# A minibinder for a Phellinidium pouzarii peptidase A2 domain

This site on the peptidase A2 domain-containing protein of Phellinidium pouzarii posed a mixed chemical problem: greasy side chains and exposed backbone lay among lysines and arginines. A binder had to cover the nonpolar surface without stranding the polar groups. All structures and outcomes here were computed, with no experimental confirmation.

Target sequence: MRIPVQVKVYGQTVLSNALIDSGAEGKFIDSKFVTKHRIPVRKLVKPIPVHNVDGTPNQNGTITHYTLRPLLFGNKLTMAFLLVTSLGKEDIILGLPWLKQRNPLINWKEGTISIR

Starting 80-residue minibinder: MKRTVKLEFLGKPVIIEILSYYPIGGLIIYNTKVYVEENGKEVEIDMDVVTKEDTPLPNFLDILSEDEKEQFKEVVKEKQ

Computed backbone of the complex, before any changes:
């Protein structure tokens, strides 16, 4: 399930979508998306090993950077911590920490999410 | 149990309400509500606050980069 999101960067707004994935243990932003839009990043203190969904080590290395960005979901504006890593075709993945923070209303029949 | 921290930012009082937190990558990520007064109106911002594991939260100004400070100012203006 994907929701529209706007990312604020230096007075610009970048339109994108976020994949909602309860199996992800973080909030993530794609490294190519970061480079394309020149999103500022900062280093982590300790690199995070990347593992595949099955728990095996990911061949793409480690997560070393994060960004703190304003994200707009409809009319809900927040400042969010996002780990920078390769996400394949996705721009942003919002995992379990985001679901716990937002506890959104999910309509499974219509496939919609309402941010509270 | 929530916890609040009162501090000054850009000459204005700021109140940080900590809702939860978790460690990741040698950092602590606080899920917070930040309250700041702008143009006589209290503005509430849902915000992740990032600190190092050995750095106390009350140093809010030391946490934000110049970019993050500018984004915070724009967020405050948009929410008033």
């Amino acid at each position: 399930m994907r929701i529209p999101v706007q990312v604020k960067v230096y007075g610009q707004t970048v339109l994108s979508n976020a994949l909602i994935d309860s199996g992800a243990e973080g909030k993530f932003i794609d490294s190519k998306f970061v480079t394309k839009h020149r999103i500022p990043v900062r280093k982590l203190v300790k690199p995070i090993p990347v593992h595949n969904v099955d728990g095996t080590p990911n061949q793409n290395g480690t997560i070393t950077h994060y960004t703190l960005r304003p994200l707009l979901f409809g009319n809900k504006l927040t400042m969010a911590f996002l780990l920078v890593t390769s996400l394949g075709k996705e721009d942003i993945i919002l995992g379990l920490p985001w679901l716990k923070q937002r506890n959104p209303l999910i309509n499974w029949k219509e496939g919609t999410i309402s941010i509270r | 149990m929530k916890r609040t921290v009162k501090l000054e930012f850009l000459g204005k009082p700021v109140i940080i309400e900590i809702l939860s937190y978790y460690p990741i990558g040698g950092l602590i990520i606080y899920n917070t509500k930040v309250y700041v007064e702008e143009n006589g109106k209290e503005v509430e911002i849902d915000m992740d606050v990032v600190t190092k594991e050995d750095t106390p939260l009350p140093n809010f100004l030391d946490i934000l980069s110049e970019d993050e400070k500018e984004q915070f100012k724009e967020v405050v203006k948009e929410k008033q």

The starting binder laid its fourth strand against the target's Met79 and Phe81, with a loop beside the target's Val45 and a helix over its Pro70. Each trial made replacements in the binder and was compared with the working design, the best one up to that point.

## Trial 1

L27F, D48E, E53D and E68K were made together. Leu27 had packed against the target's Leu44, Val45 and Tyr66, and Glu53 had grazed its Lys46. Asp48 had paired with target Lys27, hydrogen-bonded to Met79, Phe81 and Gln101, and touched Ala80, while Glu68 had met target Arg42 and Leu68.

Under this variant, interaction with the target was predicted to be disfavoured. Phe27 kept the leucine's partners, but Glu48 lost target Ala80 and Gln101, and Lys68 made no lasting contact. Reversing a charge beside the target's Arg42 was one plausible cost.

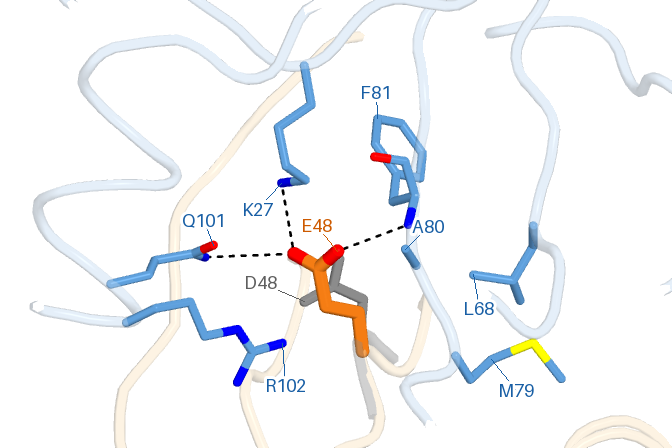
D48E near target Lys27, Phe81 and Gln101, with the old side chain gray, the new one orange and target residues blue. Each close-up shows one of several predicted models, with close polar atoms joined by dashes; the text counts only contacts that most of the models share.

## Trial 2

The replacements were N31D, E38V, D46E and F60L. Asn31 had touched target Gln101. Asp46 had formed salt bridges with target Lys76 and Arg102, touched Thr78 and paired with the Met79 backbone. Glu38 and Phe60 had no regular partners.

In a word, the prediction was better, and this became the working design. Asp31 still touched target Gln101, and Glu46 kept only the backbone bond and the Arg102 bridge. No new contact explained the gain, though the extra acid may have suited this basic surface.

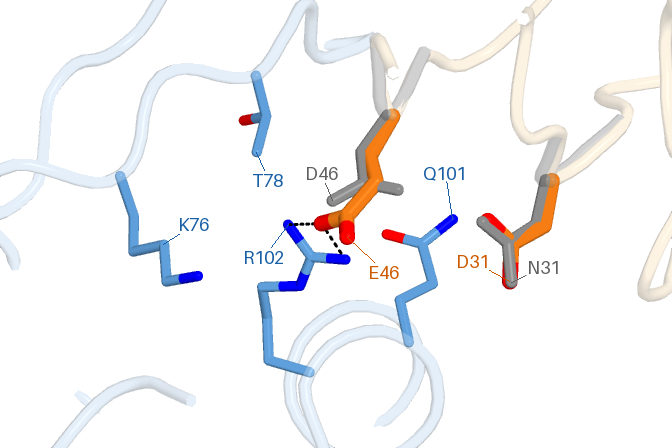
D46E and N31D with target Lys76, Thr78, Gln101 and Arg102.

## Trial 3

E46A alone removed the carboxylate that had paired with target Arg102.

The modelled complex seemed more loosely bound. Ala46 kept the backbone bond to target Met79 and touched Thr78, but the salt bridge was gone. This suggested that the acid contributed something beyond strand pairing.

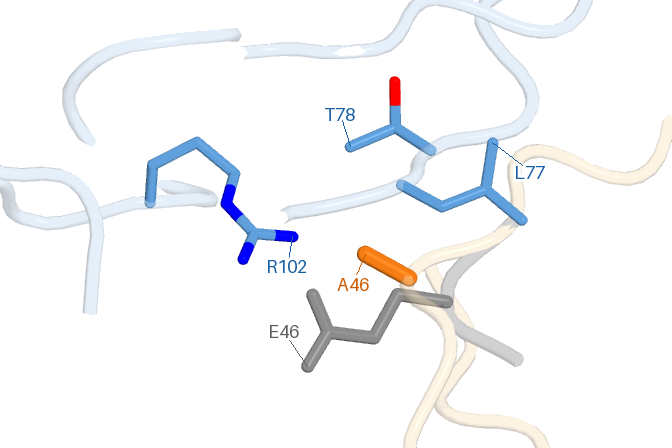
E46A with target Leu77, Thr78 and Arg102.

## Trial 4

This trial combined G26R, L27I and E68R. Gly26 had brushed target Val45 and Lys46, Leu27 had covered the target's Leu44, Val45 and Tyr66, and Glu68 had bridged to its Arg42.

Predicted binding suffered greatly. Arg26 sat against the like-charged target Lys46, Ile27 touched only target Phe81, and Arg68 found no stable partner. The binder's Gly25 also lost its backbone bonds to target Val45 and Lys46. Charge repulsion and disturbed packing could both have contributed.

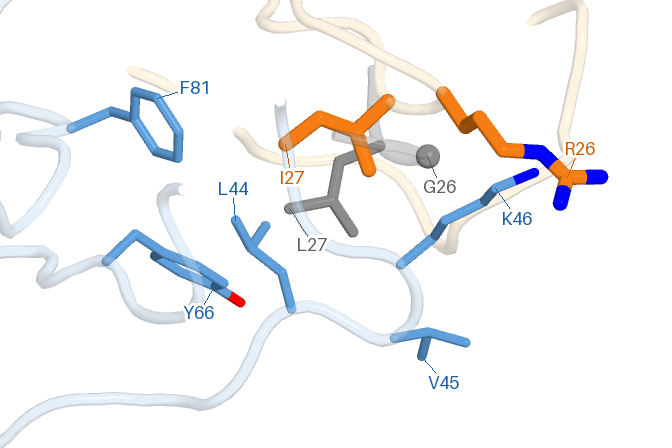
L27I and G26R with target Leu44, Val45, Lys46, Tyr66 and Phe81.

## Trial 5

K79R replaced a helix lysine that had rested on target Leu77.

Carrying it, the computed complex appeared less stable than with the working design. Arg79 held no consistent contact. Since the charge was unchanged, the lysine's nonpolar stem may simply have fitted the leucine better.

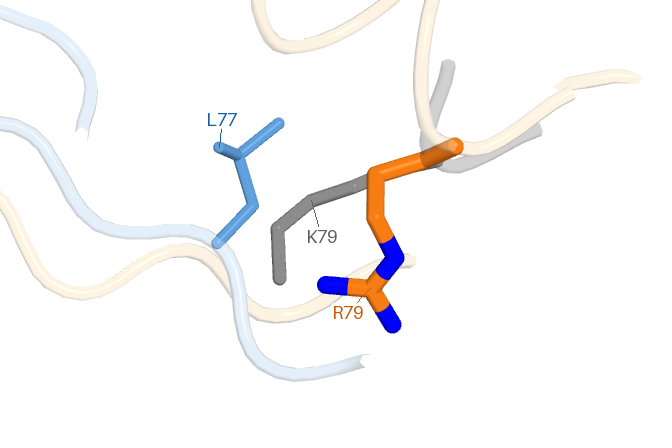
K79R beside target Leu77.

## Trial 6

I24V, L27Y and E46A came together. Ile24 had packed against target Ile48 and Phe81, Leu27 against the patch around target Tyr66, and Glu46 had bridged to target Arg102.

These replacements strongly disfavoured binding in the prediction. Val24 traded target Ile48 for Leu83, while Tyr27 kept its patch and added a hydrogen bond to the target's Lys43 backbone. Ala46 again lacked the salt bridge. The drop exceeded that of E46A alone, so the other replacements probably added to it.

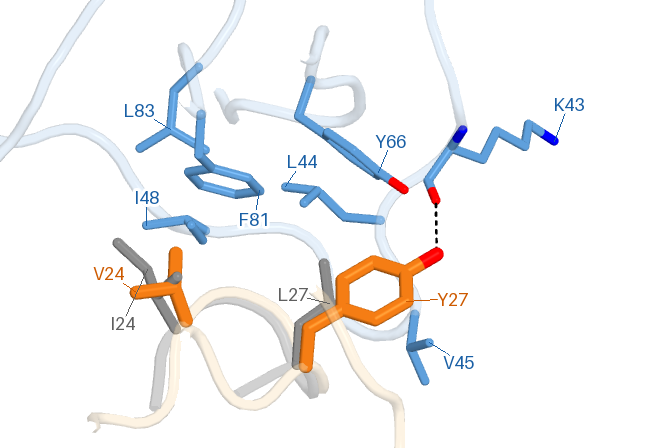
L27Y and I24V with target Lys43, Leu44, Val45, Ile48, Tyr66, Phe81 and Leu83.

## Trial 7

The replacements were E46K, D48G, E74A and E78M. Glu46, Asp48 and Glu78 had formed salt bridges with the target's Arg102, Lys27 and Lys8 respectively, and Glu74 had skimmed its Gly11.

Interaction with the target was predicted to be heavily disfavoured. The binder could not be placed reliably, so no new contacts could be read. Removing four acids and adding a lysine probably left it poorly matched to the basic site.

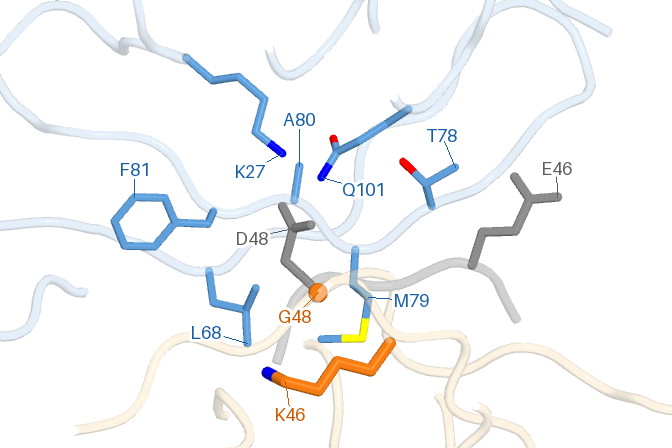
D48G and E46K, laid onto the earlier design's pose, with target Lys27, Thr78, Met79, Phe81 and Gln101.

## Trial 8

Y22R, E46D, S65A and E74I were tried together. Tyr22 had lain on target Pro97, Glu46 had paired with target Arg102, Ser65 had touched target Arg42, and Glu74 had been at the fringe.

The computed verdict was much worse. Asp46 kept the salt bridge, but Arg22 and Ala65 only grazed the target and Ile74 had no dependable contact. The binder's Glu68 also lost its bridge to target Arg42. A weaker hold on that arginine may have mattered, though no replacement was isolated.

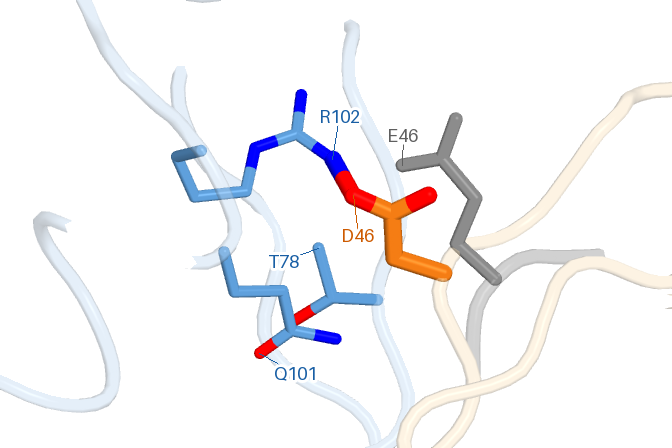
E46D with target Thr78, Gln101 and Arg102.

## Trial 9

G25I, D48I, Q71I and E78I introduced four isoleucines. Gly25 had bonded to the backbone of target Val45 and Lys46, and Asp48 had held its polar network around target Lys27. Gln71 had touched target Pro70, and Glu78 target Lys8 and Leu77.

The complex was predicted to be far more loosely bound, and no trustworthy arrangement emerged. Isoleucine could not reproduce the aspartate's side-chain bonds, and its branching may have strained the loop at position 25.

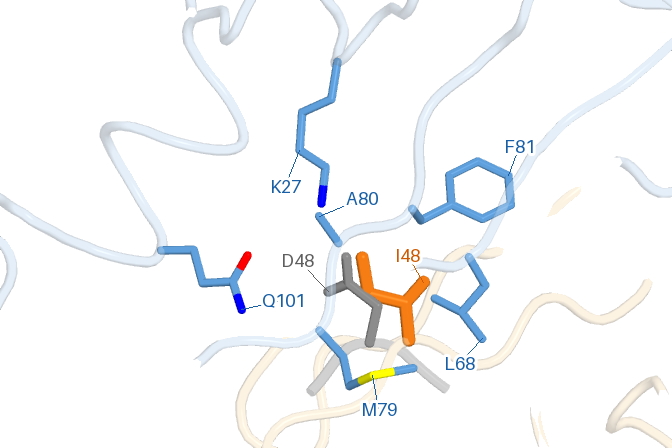
D48I with target Lys27, Met79, Ala80, Phe81 and Gln101.

## Trial 10

Y22K, G25V and D48V changed the binder's contact with target Pro97, its backbone-bonded loop glycine and the partner of target Lys27.

Expected binding suffered badly, again without a credible placement. As in trial 9, branched nonpolar residues occupied positions 25 and 48. That pointed to one or both positions without separating them.

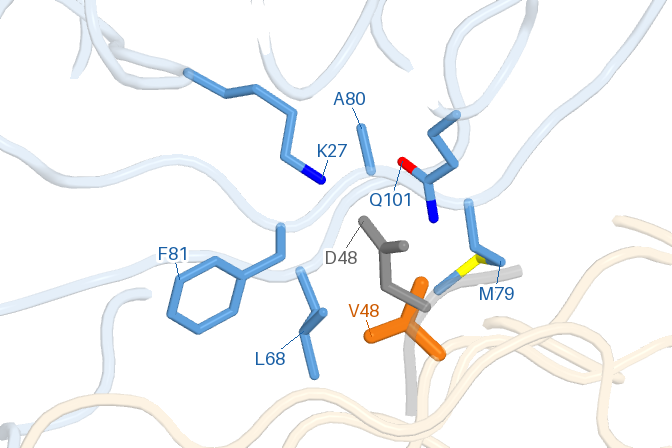
D48V with target Lys27, Met79, Ala80, Phe81 and Gln101.

## Trial 11

V75A shortened a helix side chain that had nestled among target Pro70, Leu77 and Met79.

Carrying it, the modelled complex appeared less stable than the working design's. Ala75 made only a glancing contact with target Leu77. A single methyl group was probably too small to cover this hydrophobic patch.

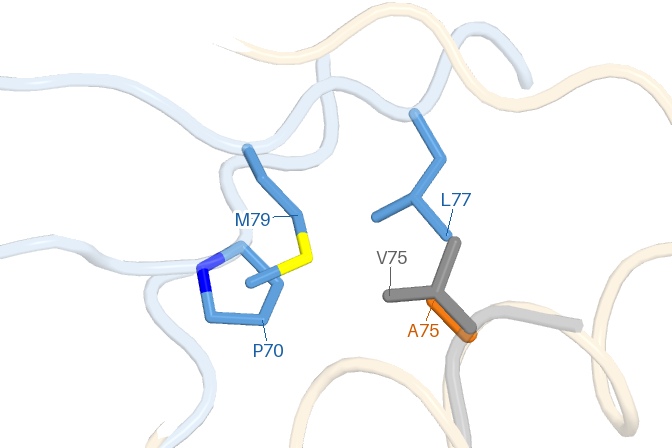
V75A with target Pro70, Leu77 and Met79.

## Trial 12

This trial combined Y22W, I24L and G26L. Tyr22 had touched target Pro97, Ile24 had packed against target Ile48 and Phe81, and Gly26 had lain lightly beside target Val45 and Lys46.

The set had a roughly neutral influence on predicted binding and was not kept. Trp22 added target Phe81, Leu24 added target Leu83, and Leu26 leaned on target Lys46. However, Gly25 lost both backbone bonds and Leu27 lost target Leu44. The extra packing may have offset those losses.

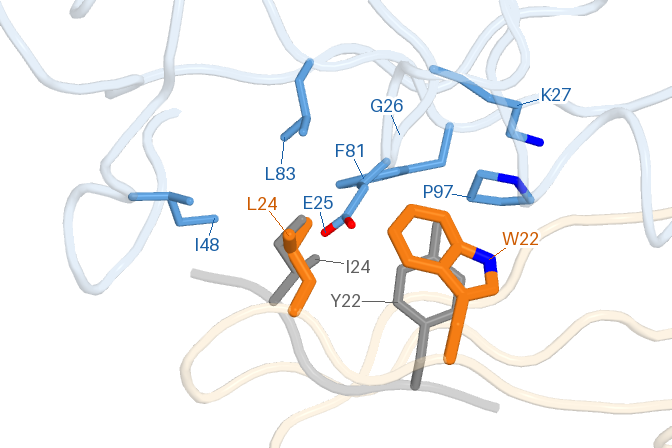
I24L and Y22W with target Ile48, Phe81, Leu83 and Pro97.

## Trial 13

The replacements were I24F, K52I, L64Y and F72L. Ile24 had met target Ile48 and Phe81, Lys52 target Val45, and Phe72 target Met79. Leu64 had only brushed target Arg42 and Leu68.

Interaction was predicted to be sharply disfavoured. Phe24 left target Phe81 and touched Glu25, Ile48 and Leu83, while Ile52 kept target Val45. Tyr64 reached target Leu68 and Met79, but Leu72 nearly lost that methionine and Val75 lost it altogether. The reshaped hydrophobic face probably fitted less well.

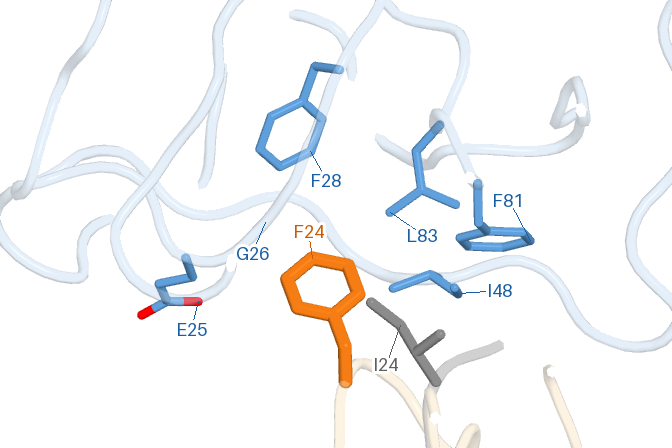
I24F with target Glu25, Ile48, Phe81 and Leu83.

## Trial 14

I63N replaced a loop isoleucine that had scarcely reached target Arg42.

The prediction came out better, and the variant became the working design. Asn63 hydrogen-bonded to target Arg42 through both backbone and side chain. An amide oxygen can accept a bond from arginine, which isoleucine's side chain cannot, and this likely explained the gain.

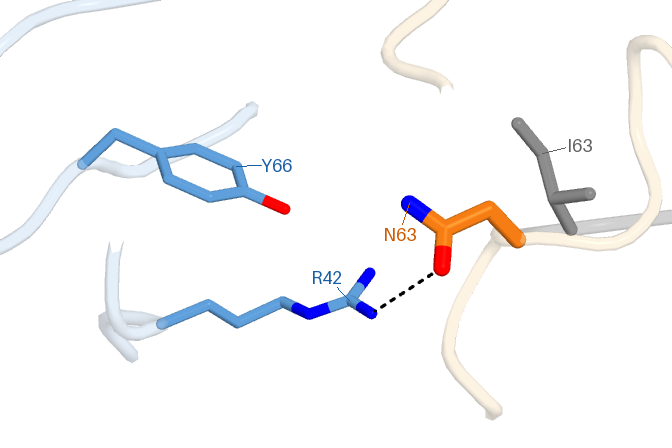
I63N with target Arg42 and Tyr66.

## Trial 15

Y22I, E46A and L64Y were made together. Tyr22 and Leu64 had only marginal contacts, whereas Glu46 now bridged to both Lys76 and Arg102 on the target.

The computed complex seemed more loosely bound. Ile22 had no settled partner, Tyr64 touched target Leu68, and Ala46 lost both bridges. Asn63 also lost its side-chain bond to target Arg42. The result was consistent with the cost of E46A in trial 3.

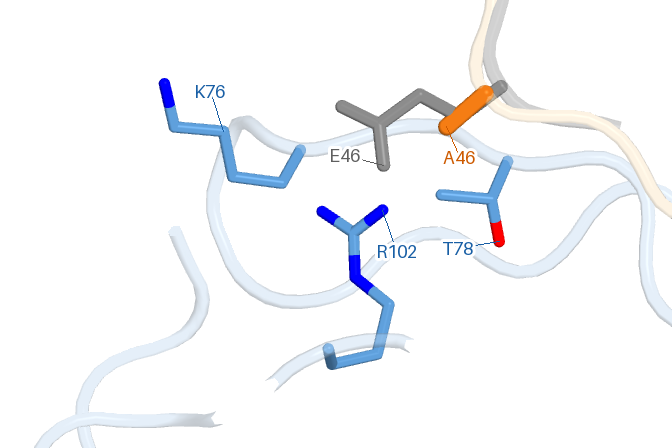
E46A with target Lys76, Thr78 and Arg102.

## Trial 16

This trial made I24F, D48L, S65G and Q71T. Ile24 had packed against target Ile48 and Phe81, and Asp48 had bonded to target Lys27, Met79, Phe81 and Gln101. Ser65 had touched target Arg42, and Gln71 target Pro70.

Predicted binding suffered severely, and the binder shifted on the target. Phe24 added target Leu83, Gly65 lost contact, and Thr71 moved to target Met79. Leu48 packed against target Leu68, Met79 and Ala80 but made none of the aspartate's bonds, whose loss may have let the binder slide.

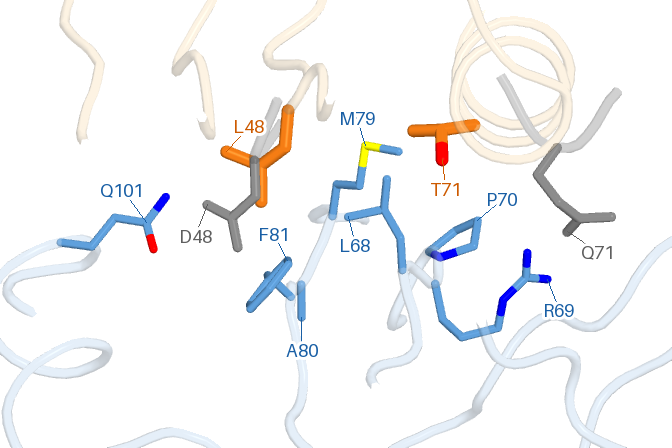
D48L and Q71T with target Leu68, Pro70, Met79, Ala80 and Phe81.

## Trial 17

The replacements were Y22R, Q71A and E78L. Tyr22 had grazed target Lys27 and Phe81, Gln71 had rested on target Pro70, and Glu78 had bridged to target Lys8 while touching Leu77.

Carrying these, the modelled complex appeared more stable than the working design's, and all three were kept. Arg22 remained peripheral. Ala71 packed against both Pro70 and Met79 of the target, and Leu78 kept target Leu77 without the salt bridge. A more nonpolar helix face may have suited this patch, although no single replacement could be credited.

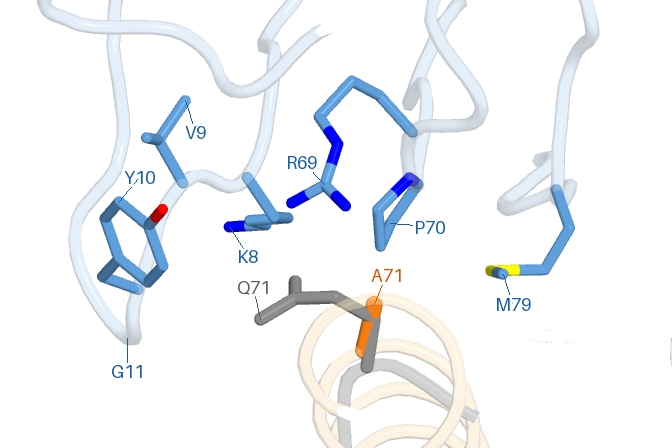
Q71A with target Tyr10, Arg69, Pro70 and Met79.

## What the target wanted

The best design came from trial 17 and carried Y22R, N31D, E38V, D46E, F60L, I63N, Q71A and E78L. It was predicted to bind far better than the start, with a confidently modelled interface.

Final sequence: MKRTVKLEFLGKPVIIEILSYRPIGGLIIYDTKVYVEVNGKEVEIEMDVVTKEDTPLPNLLDNLSEDEKEAFKEVVKLKQ

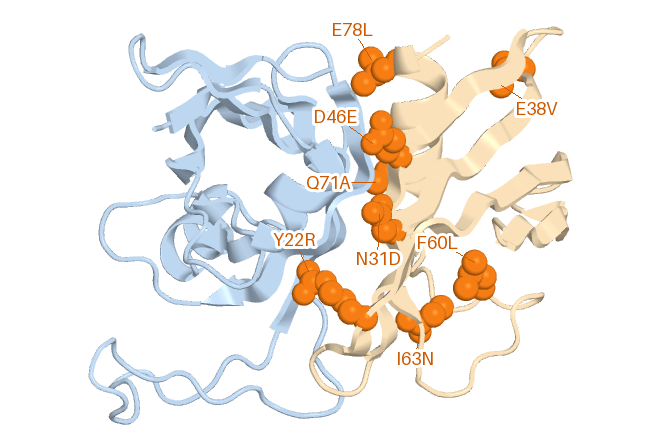
The whole final complex, with the target pale blue, the binder pale orange and side chains that differ from the start as orange spheres.

The predictions favoured an acidic binder strand paired with the target's Met79 backbone. Binder position 46 did best with an acid facing target Lys76 and Arg102, and position 48 with aspartate linking target Lys27, Phe81 and Gln101. Every variant that replaced Asp48 fared worse, though none changed it alone. Around target Arg42, the predictions favoured polar partners: the binder's Asn63, Ser65 and Glu68.

Nonpolar side chains carried the rest. The binder's Ile24, Leu27, Ile29 and Val50 covered the surface around target Tyr66 and Phe81, beside the backbone bonds of binder Gly25. Its Ala71, Val75 and Leu78 covered target Pro70, Leu77 and Met79.

The predictions argued most directly against alanine at binder positions 46 and 75 and arginine at 79. Combined replacements also cautioned against positive charge at 26, 46 or 68, branched residues at 25, phenylalanine at 24 and nonpolar residues at 48.